Scientist: The target is an aminoglycoside nucleotidyltransferase from Actinomycetes: MPTSTPPGSRTTIDDVLFLLSLAEHAGARLWIDGGWGVDALLGAQTREHGDLDVAIEQRHLGPFLDGLSGHGFVPVEEEGATEWNFLMRNATGVVVDLHVIVVDAEGNGVLGPPEAGNAYPAASLTGRGTIADRPVDCITADWAVRFRDAYTGDAADRADVQALCRRFALPVPQQYQGIG

The starting nanobody, numbered sequentially along its chain, is: EVQLVESGGGLVQPGGSLRLSCAASGFTSSPPFMSWVRQAPGKGLEWVATILSPGNHTYYVDSVKGRFTISRDNAKKSLYLQMNSLRAEDTAVYYCARLRYFSLDPDEPVDIIHRGQGTLVTVSS

Structure prediction before any mutation:
């Protein structure tokens, strides 16, 4: 589920590694989603990214927010932001897009009120990838493609979907077939 | 339609206390954070405090740290600011606000999405 990144923001591979270390210090498991999640699955950075999208369990959010606050990150309200999906940004423009989940008995990462039906299916939360050779948890390739087919994709979505489908031998959704 | 209604302001002596309240309604979804901003006579808006709902984390401008406490009651859809050890320089109209973002650098302008009409706090001998 895409969210808007504030203008002027960028999150580099070094920023990602820093944020992953911060989460590790907080005892918080992260699943990388979004554009960095695609790059983690591919094993190489394919483009510049405005933010780092992560899913994090609600029970570990507090300690991770302590770490972020200690390094000058503050919350940013963008259109569509909720208690369950919001941005944190520091003074240099590094942005973390937090997807706050509660893992249910079946392993689904429920995002927000259960009655709303928004969730990371359990199968989607089993992805493994690398960022600069560091092992990371991420959204699986097939679900990363499927999530991007839930809306009309842009040029970045097309590039991401085509790269994943080629690398993992997945069928290309109709909207992403051909040259964009 | 989003509505934010502040209350609890008044005249108080230096060293005194006040508790501001904000009733929030009309949100289609709960915002991740809410804030208090203030405007002293003849001055621009100043960010005062923010509470991030999911982690119950709070942020304060340096001039109020240790004296002010922001809190939130999600069941009542209410935001509060407990102001202790008040000083003359705290005199301002205080607004409950939903901000696009705030900066810990006091020189950065405040970017407000929604605010109420405000409640006046006067700290005077």
């Amino acid at each position: 589920m895409p969210t808007s990144t504030p203008p002027g923001s960028r999150t580099t591979i070094d920023d990602v590694l820093f944020l992953l270390s911060l989460a590790e210090h907080a005892g918080a498991r992260l699943w990388i989603d979004g554009g960095w999640g695609v790059d983690a699955l591919l094993g190489a950075q394919t483009r510049e990214h405005g933010d780092l999208d992560v899913a994090i369990e609600q029970r570990h959010l507090g300690p991770f927010l302590d770490g972020l606050s200690g390094h000058g990150f503050v919350p940013v309200e963008e259109e569509g932001a909720t208690e369950w999906n919001f941005l944190m940004r520091n003074a240099t423009g590094v942005v973390v897009d937090l997807h706050v989940i509660v893992v249910d008995a079946e392993g689904n990462g429920v995002l927000g009120p259960p009655e709303a039906g928004n969730a990371y299916p359990a199968a989607s939360l089993t992805g493994r990838g690398t960022i600069a050779d560091r092992p990371v948890d991420c959204i699986t390739a097939d679900w990363a493609v499927r999530f991007r087919d839930a809306y009309t994709g842009d040029a970045a979505d097309r590039a991401d979907v085509q790269a994943l489908c080629r690398r993992f031998a997945l069928p290309v959704p109709q909207q992403y077939q051909g040259i964009g | 339609e989003v509505q934010l209604v502040e209350s609890g302001g008044g005249l108080v002596q230096p060293g005194g206390s006040l508790r501001l309240s904000c009733a929030a309604s009309g949100f289609t979804s709960s915002p991740p954070f809410m804030s208090w901003v203030r405007q002293a006579p003849g001055k621009g808006l100043e960010w005062v405090a923010t509470i991030l709902s999911p982690g119950n984390h709070t942020y304060y401008v340096d001039s109020v740290k240790g004296r002010f406490t922001i809190s939130r009651d999600n069941a009542k859809k209410s935001l509060y600011l407990q102001m202790n050890s008040l000083r003359a320089e705290d005199t301002a109209v205080y607004y409950c606000a939903r901000l696009r973002y705030f900066s810990l650098d006091p020189d950065e302008p405040v970017d407000i999405i929604h605010r109420g009409q405000g409640t006046l706090v006067t700290v005077s001998s």

Where do they meet?

Colleague: The binder's CDR2 covers a hydrophobic patch around target L61, L65, P75 and F86. CDR1 lies by the target's acidic E77 and E83, while CDR3 follows target V74 through E77. All structures and binding changes here are computed predictions, not measurements.

Scientist: Binder F102 rests on target V74 and P75. Tighter or looser binding after F102->R?

Colleague: Much looser, the prediction says. No reliable binding arrangement emerges, probably because charged arginine replaces an aromatic ring on a nonpolar surface.

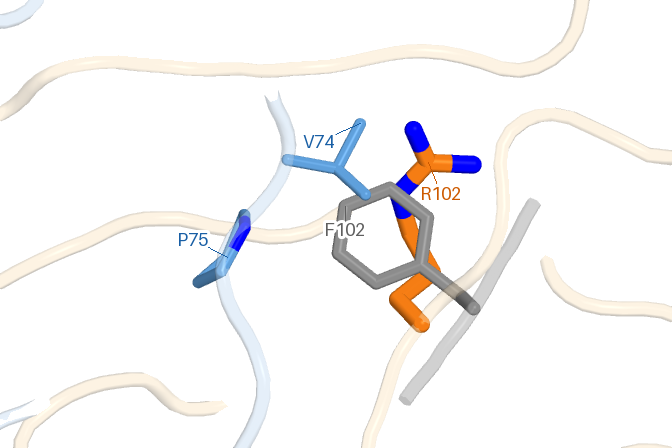
F102->R beside target V74 and P75, with the old side chain gray, the new one orange and target residues blue. The close-ups each come from a single predicted structure, whose polar contacts are dashed; the text follows the consensus of the predictions, so the two can differ.

Scientist: Binder S53 grazes target E83, and binder L99 grazes target E77. Does binding rise after S53->R with L99->P?

Colleague: No, predicted binding falls steeply, and the nanobody cannot be placed with confidence. Proline may distort CDR3, or arginine may crowd CDR2; this mutant cannot separate them.

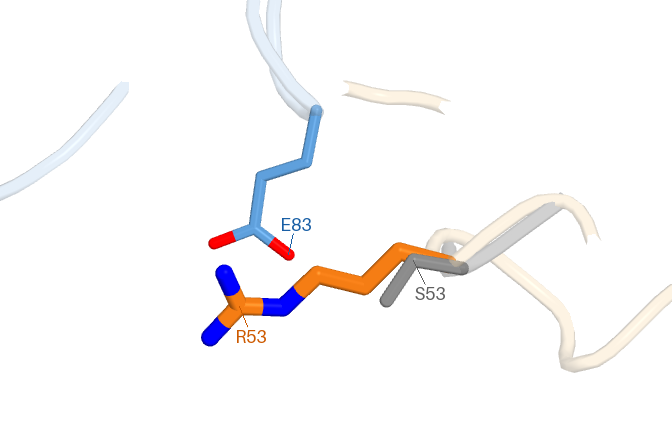
S53->R beside target E83.

Scientist: Binder R100 hydrogen-bonds to target E77, backbone to backbone. Does R100->K improve binding, or is it a liability?

Colleague: Neither; it's predicted to be neutral. That bond survives, presumably because it needs no particular side chain, although binder S30 loses its backbone bond to target E83 and binder P54 leaves target L61.

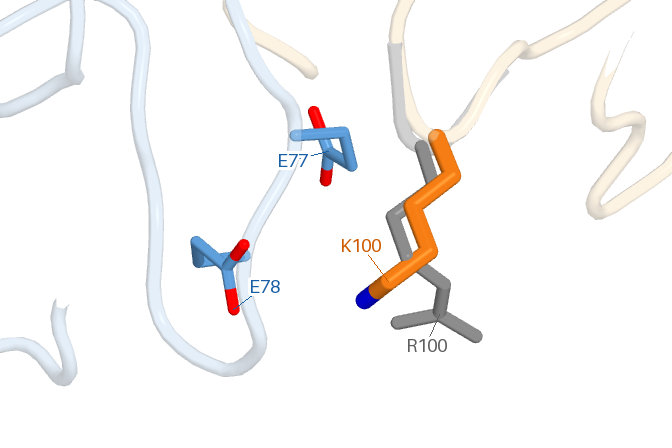
R100->K beside target E77 and E78.

Scientist: In CDR1, S29 skims target A81 and T82. Does S29->D strengthen or weaken the complex?

Colleague: It does neither, as modelled. Aspartate settles against target T82, apparently too peripheral a contact to matter. The starting design remains the baseline.

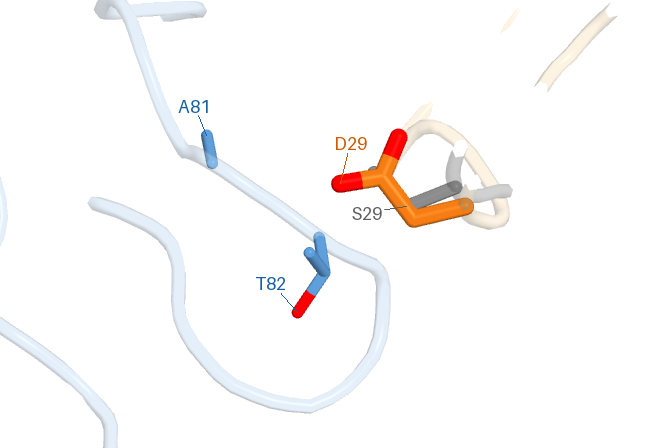
S29->D beside target A81 and T82.

Scientist: In CDR2, G55 brushes target L61 and L65, while H57 lies against target G62, L65 and D66, hydrogen-bonding to the last. Tighter or looser after G55->A with H57->Y?

Colleague: Tighter, by prediction, and this becomes the baseline. Y57 keeps the packing against target L65 and D66 and the bond to D66's side chain, while A55 just reaches target G62. Binder S30 loses its backbone bond. The larger ring may cover the helix better, but neither edit can take the credit alone.

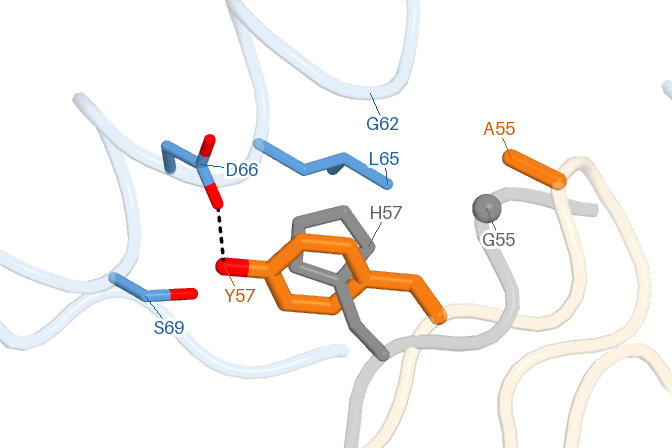
H57->Y and G55->A beside target G62, L65, D66 and S69.

Scientist: Binder R100 bonds to target E77's backbone, and binder F102 covers target V74 and P75. Does binding rise after R100->Y with F102->A?

Colleague: No, it's expected to fall sharply, with no dependable complex. Losing the phenylalanine ring is a plausible cause, given F102->R, though the tyrosine may contribute.

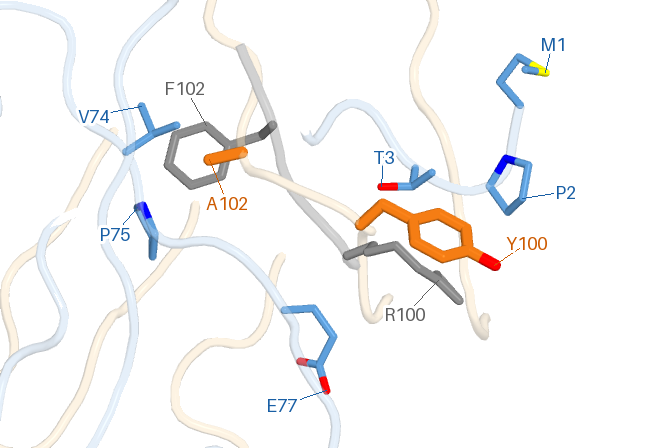
R100->Y and F102->A with target M1, P2, T3, V74, P75 and E77.

Scientist: In the baseline, binder S53 leans on target E83. Is S53->H an improvement or a liability?

Colleague: Neither; computed binding is about the same, so serine stays. Histidine adds a hydrogen bond to E83, perhaps only repaying the cost of displacing water.

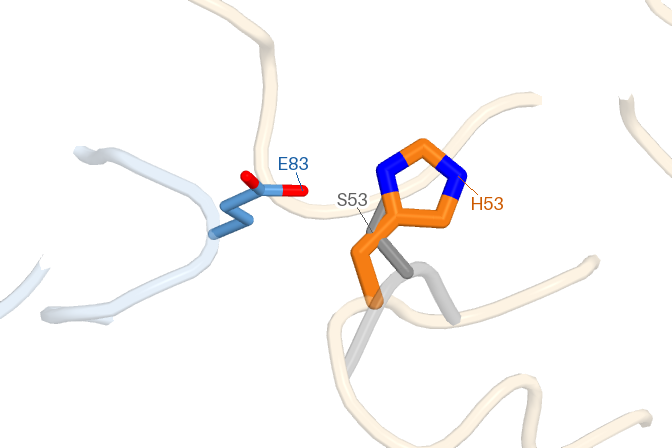
S53->H beside target E83.

Scientist: Binder A55 lightly touches target G62. Does A55->P strengthen or weaken the complex?

Colleague: It weakens it greatly in the prediction, leaving no trustworthy pose. Proline's restricted backbone may not suit a CDR2 turn that accepts glycine or alanine.

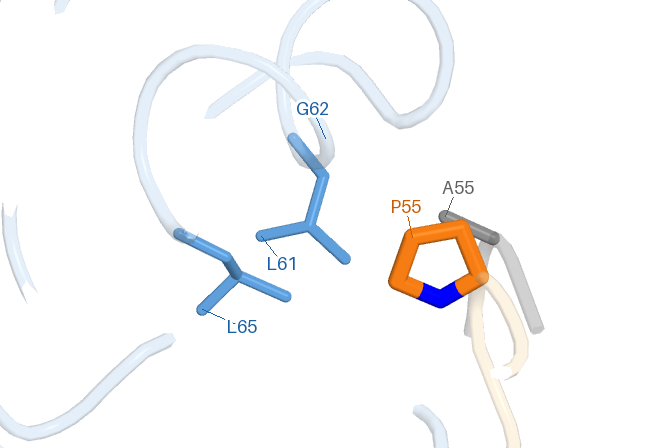
A55->P beside target L61, G62 and L65.

Scientist: L99, in CDR3, hardly reaches target E77. Tighter or looser after L99->M?

Colleague: Neither, really, as predicted, so leucine stays. Methionine is just as marginal a contact, which may be why. A salt bridge appears between binder R72 and target E83 without evident benefit.

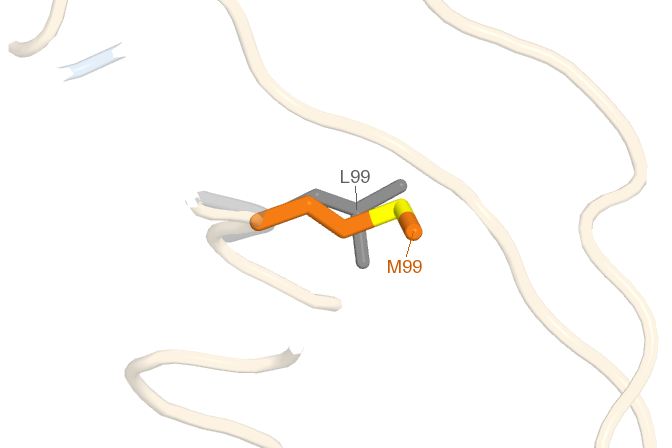
L99->M, with no target residue close enough to draw.

Scientist: Binder P32 nestles among target E77, A81, T82 and F86, and binder P54 meets target L61, E83 and F86. Does binding rise after P32->L with P54->R?

Colleague: No, modelled binding falls a long way, and the binder's placement becomes uncertain. Leucine might overfill a snug site, or arginine might bring charge into the hydrophobic patch.

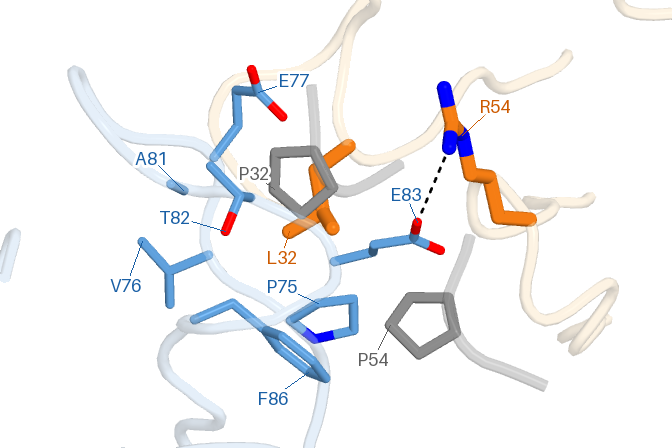
P32->L and P54->R beside target P75, V76, E77, A81, T82, E83 and F86.

Scientist: Binder S53 sits against target E83. Does S53->R alone improve binding, or is it a liability?

Colleague: It's a predicted liability. Arginine forms a salt bridge with E83, and binder Y59 gains a bond to target F73's backbone, so the contacts don't explain the loss. The steeper fall alongside L99->P suggests that proline adds harm, although the baselines differ.

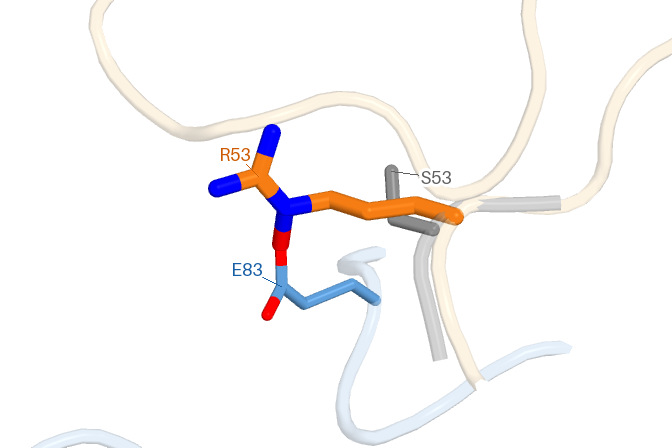
S53->R beside target E83.

Scientist: Binder L52 contacts target L65, P75 and F86, while binder R98 forms a salt bridge with target E77. Do L52->Y and R98->A together strengthen or weaken the complex?

Colleague: They weaken the modelled complex severely, and no convincing arrangement remains. Alanine cannot make the salt bridge, and tyrosine may be too bulky for the patch; either could be responsible.

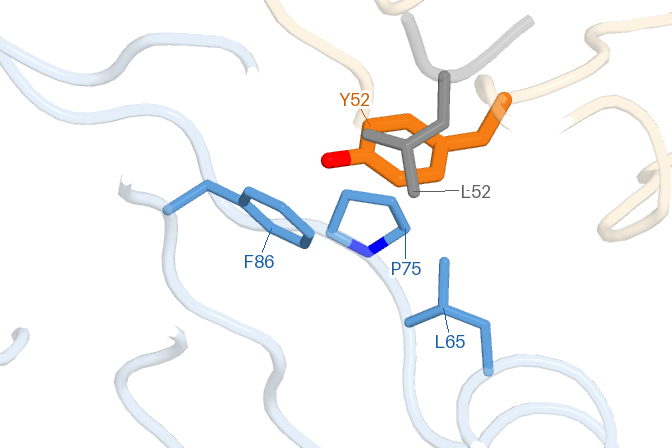
L52->Y beside target L65, P75 and F86.

Scientist: Binder Y57 lies over target L65 and D66, hydrogen-bonding to D66. Tighter or looser after Y57->N?

Colleague: Far looser, by prediction. Asparagine still touches L65 and bonds to D66, and it adds a bond to target G62's backbone. Binder P54 leaves target F86 and meets Q58, while binder A55 gains target L61. Hydrogen bonds apparently cannot replace the broad ring that histidine or tyrosine offers.

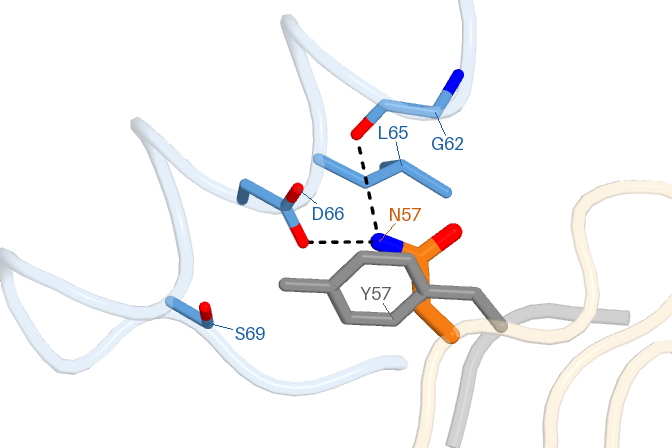
Y57->N beside target G62, L65, D66 and S69.

Scientist: Binder P54 touches target L61, E83 and F86. Does binding rise after P54->L?

Colleague: Yes, predicted binding rises, and this mutant is the new baseline. Leucine keeps target L61 and E83, gives up F86, and reaches target W84 and V100. A longer nonpolar side chain probably fills this region better.

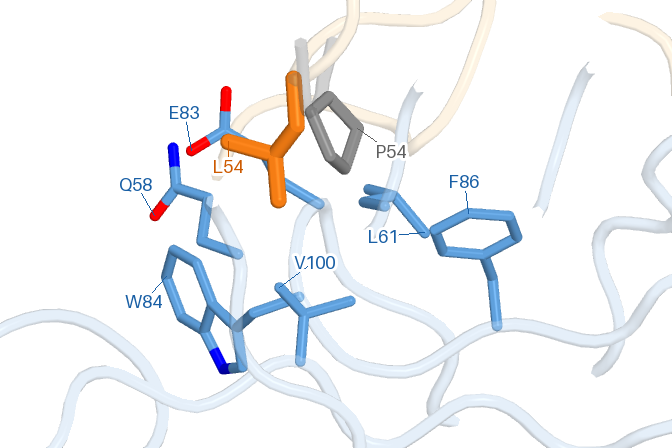
P54->L beside target Q58, L61, E83, W84, F86 and V100.

Scientist: Binder L52 rests on target L65, P75 and F86. Does L52->I improve binding, or is it a liability?

Colleague: It improves computed binding greatly and joins the baseline. Isoleucine holds those contacts and adds target M88, though binder Y59 loses its hydrogen bond to target S69. Branching nearer the backbone seems to fit the patch better without adding bulk.

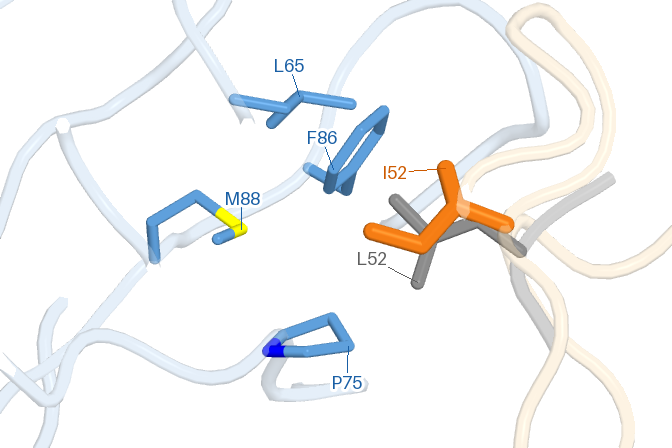
L52->I beside target L65, P75, F86 and M88.

Scientist: Binder P32 sits among target E77, A81, T82 and F86. Does P32->S strengthen or weaken the complex?

Colleague: It's predicted to weaken it, so proline stays. Serine retains only F86, and binder S53 slips off target E83. Proline's compact ring likely both fills the site and shapes CDR1.

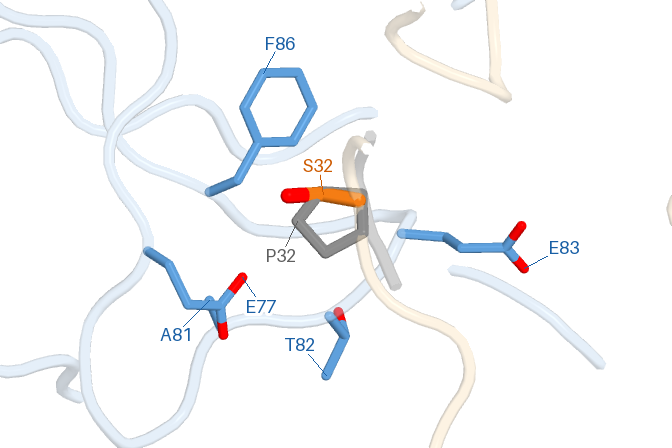
P32->S beside target E77, A81, T82, E83 and F86.

Scientist: Which design is best overall?

Colleague: The one carrying L52->I, P54->L, G55->A and H57->Y. Its interface is confidently modelled, and it is predicted to bind far better than the start: EVQLVESGGGLVQPGGSLRLSCAASGFTSSPPFMSWVRQAPGKGLEWVATIISLANYTYYVDSVKGRFTISRDNAKKSLYLQMNSLRAEDTAVYYCARLRYFSLDPDEPVDIIHRGQGTLVTVSS

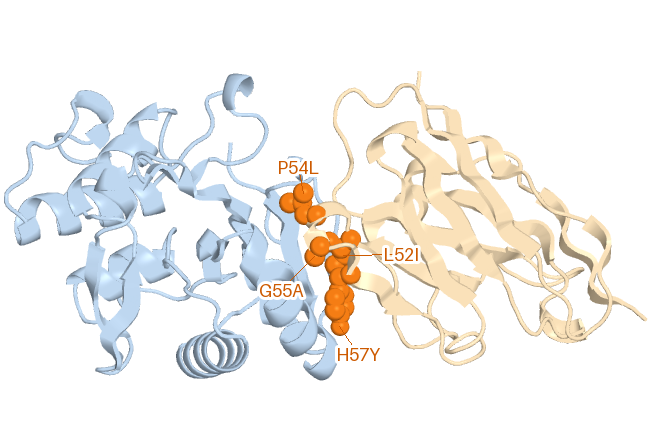
The whole final complex, target pale blue and binder pale orange, with side chains that differ from the start as orange spheres.

Scientist: What does this target want from a binder?

Colleague: The predictions favor well-fitted nonpolar side chains in CDR2: I52 against target L65, P75, F86 and M88, and L54 against target W84 and V100. They favor a ring at binder 57, over target L65 and D66, with Y57 and A55 supported as a pair. Elsewhere, they favor keeping binder P32 against the target's loop and aromatic F102 on target V74 and P75. The best design also retains binder R98's salt bridge to target E77, and binder F33 and Y59 around target P75, though their individual contributions are untested.

They argue against arginine at binder 53 or 102, proline at 55 and possibly 99, and small polar replacements at 32 or 57. Extra hydrogen bonds or salt bridges to target E83 bring no predicted gain; a closer fit to the hydrophobic patch appears to count for more.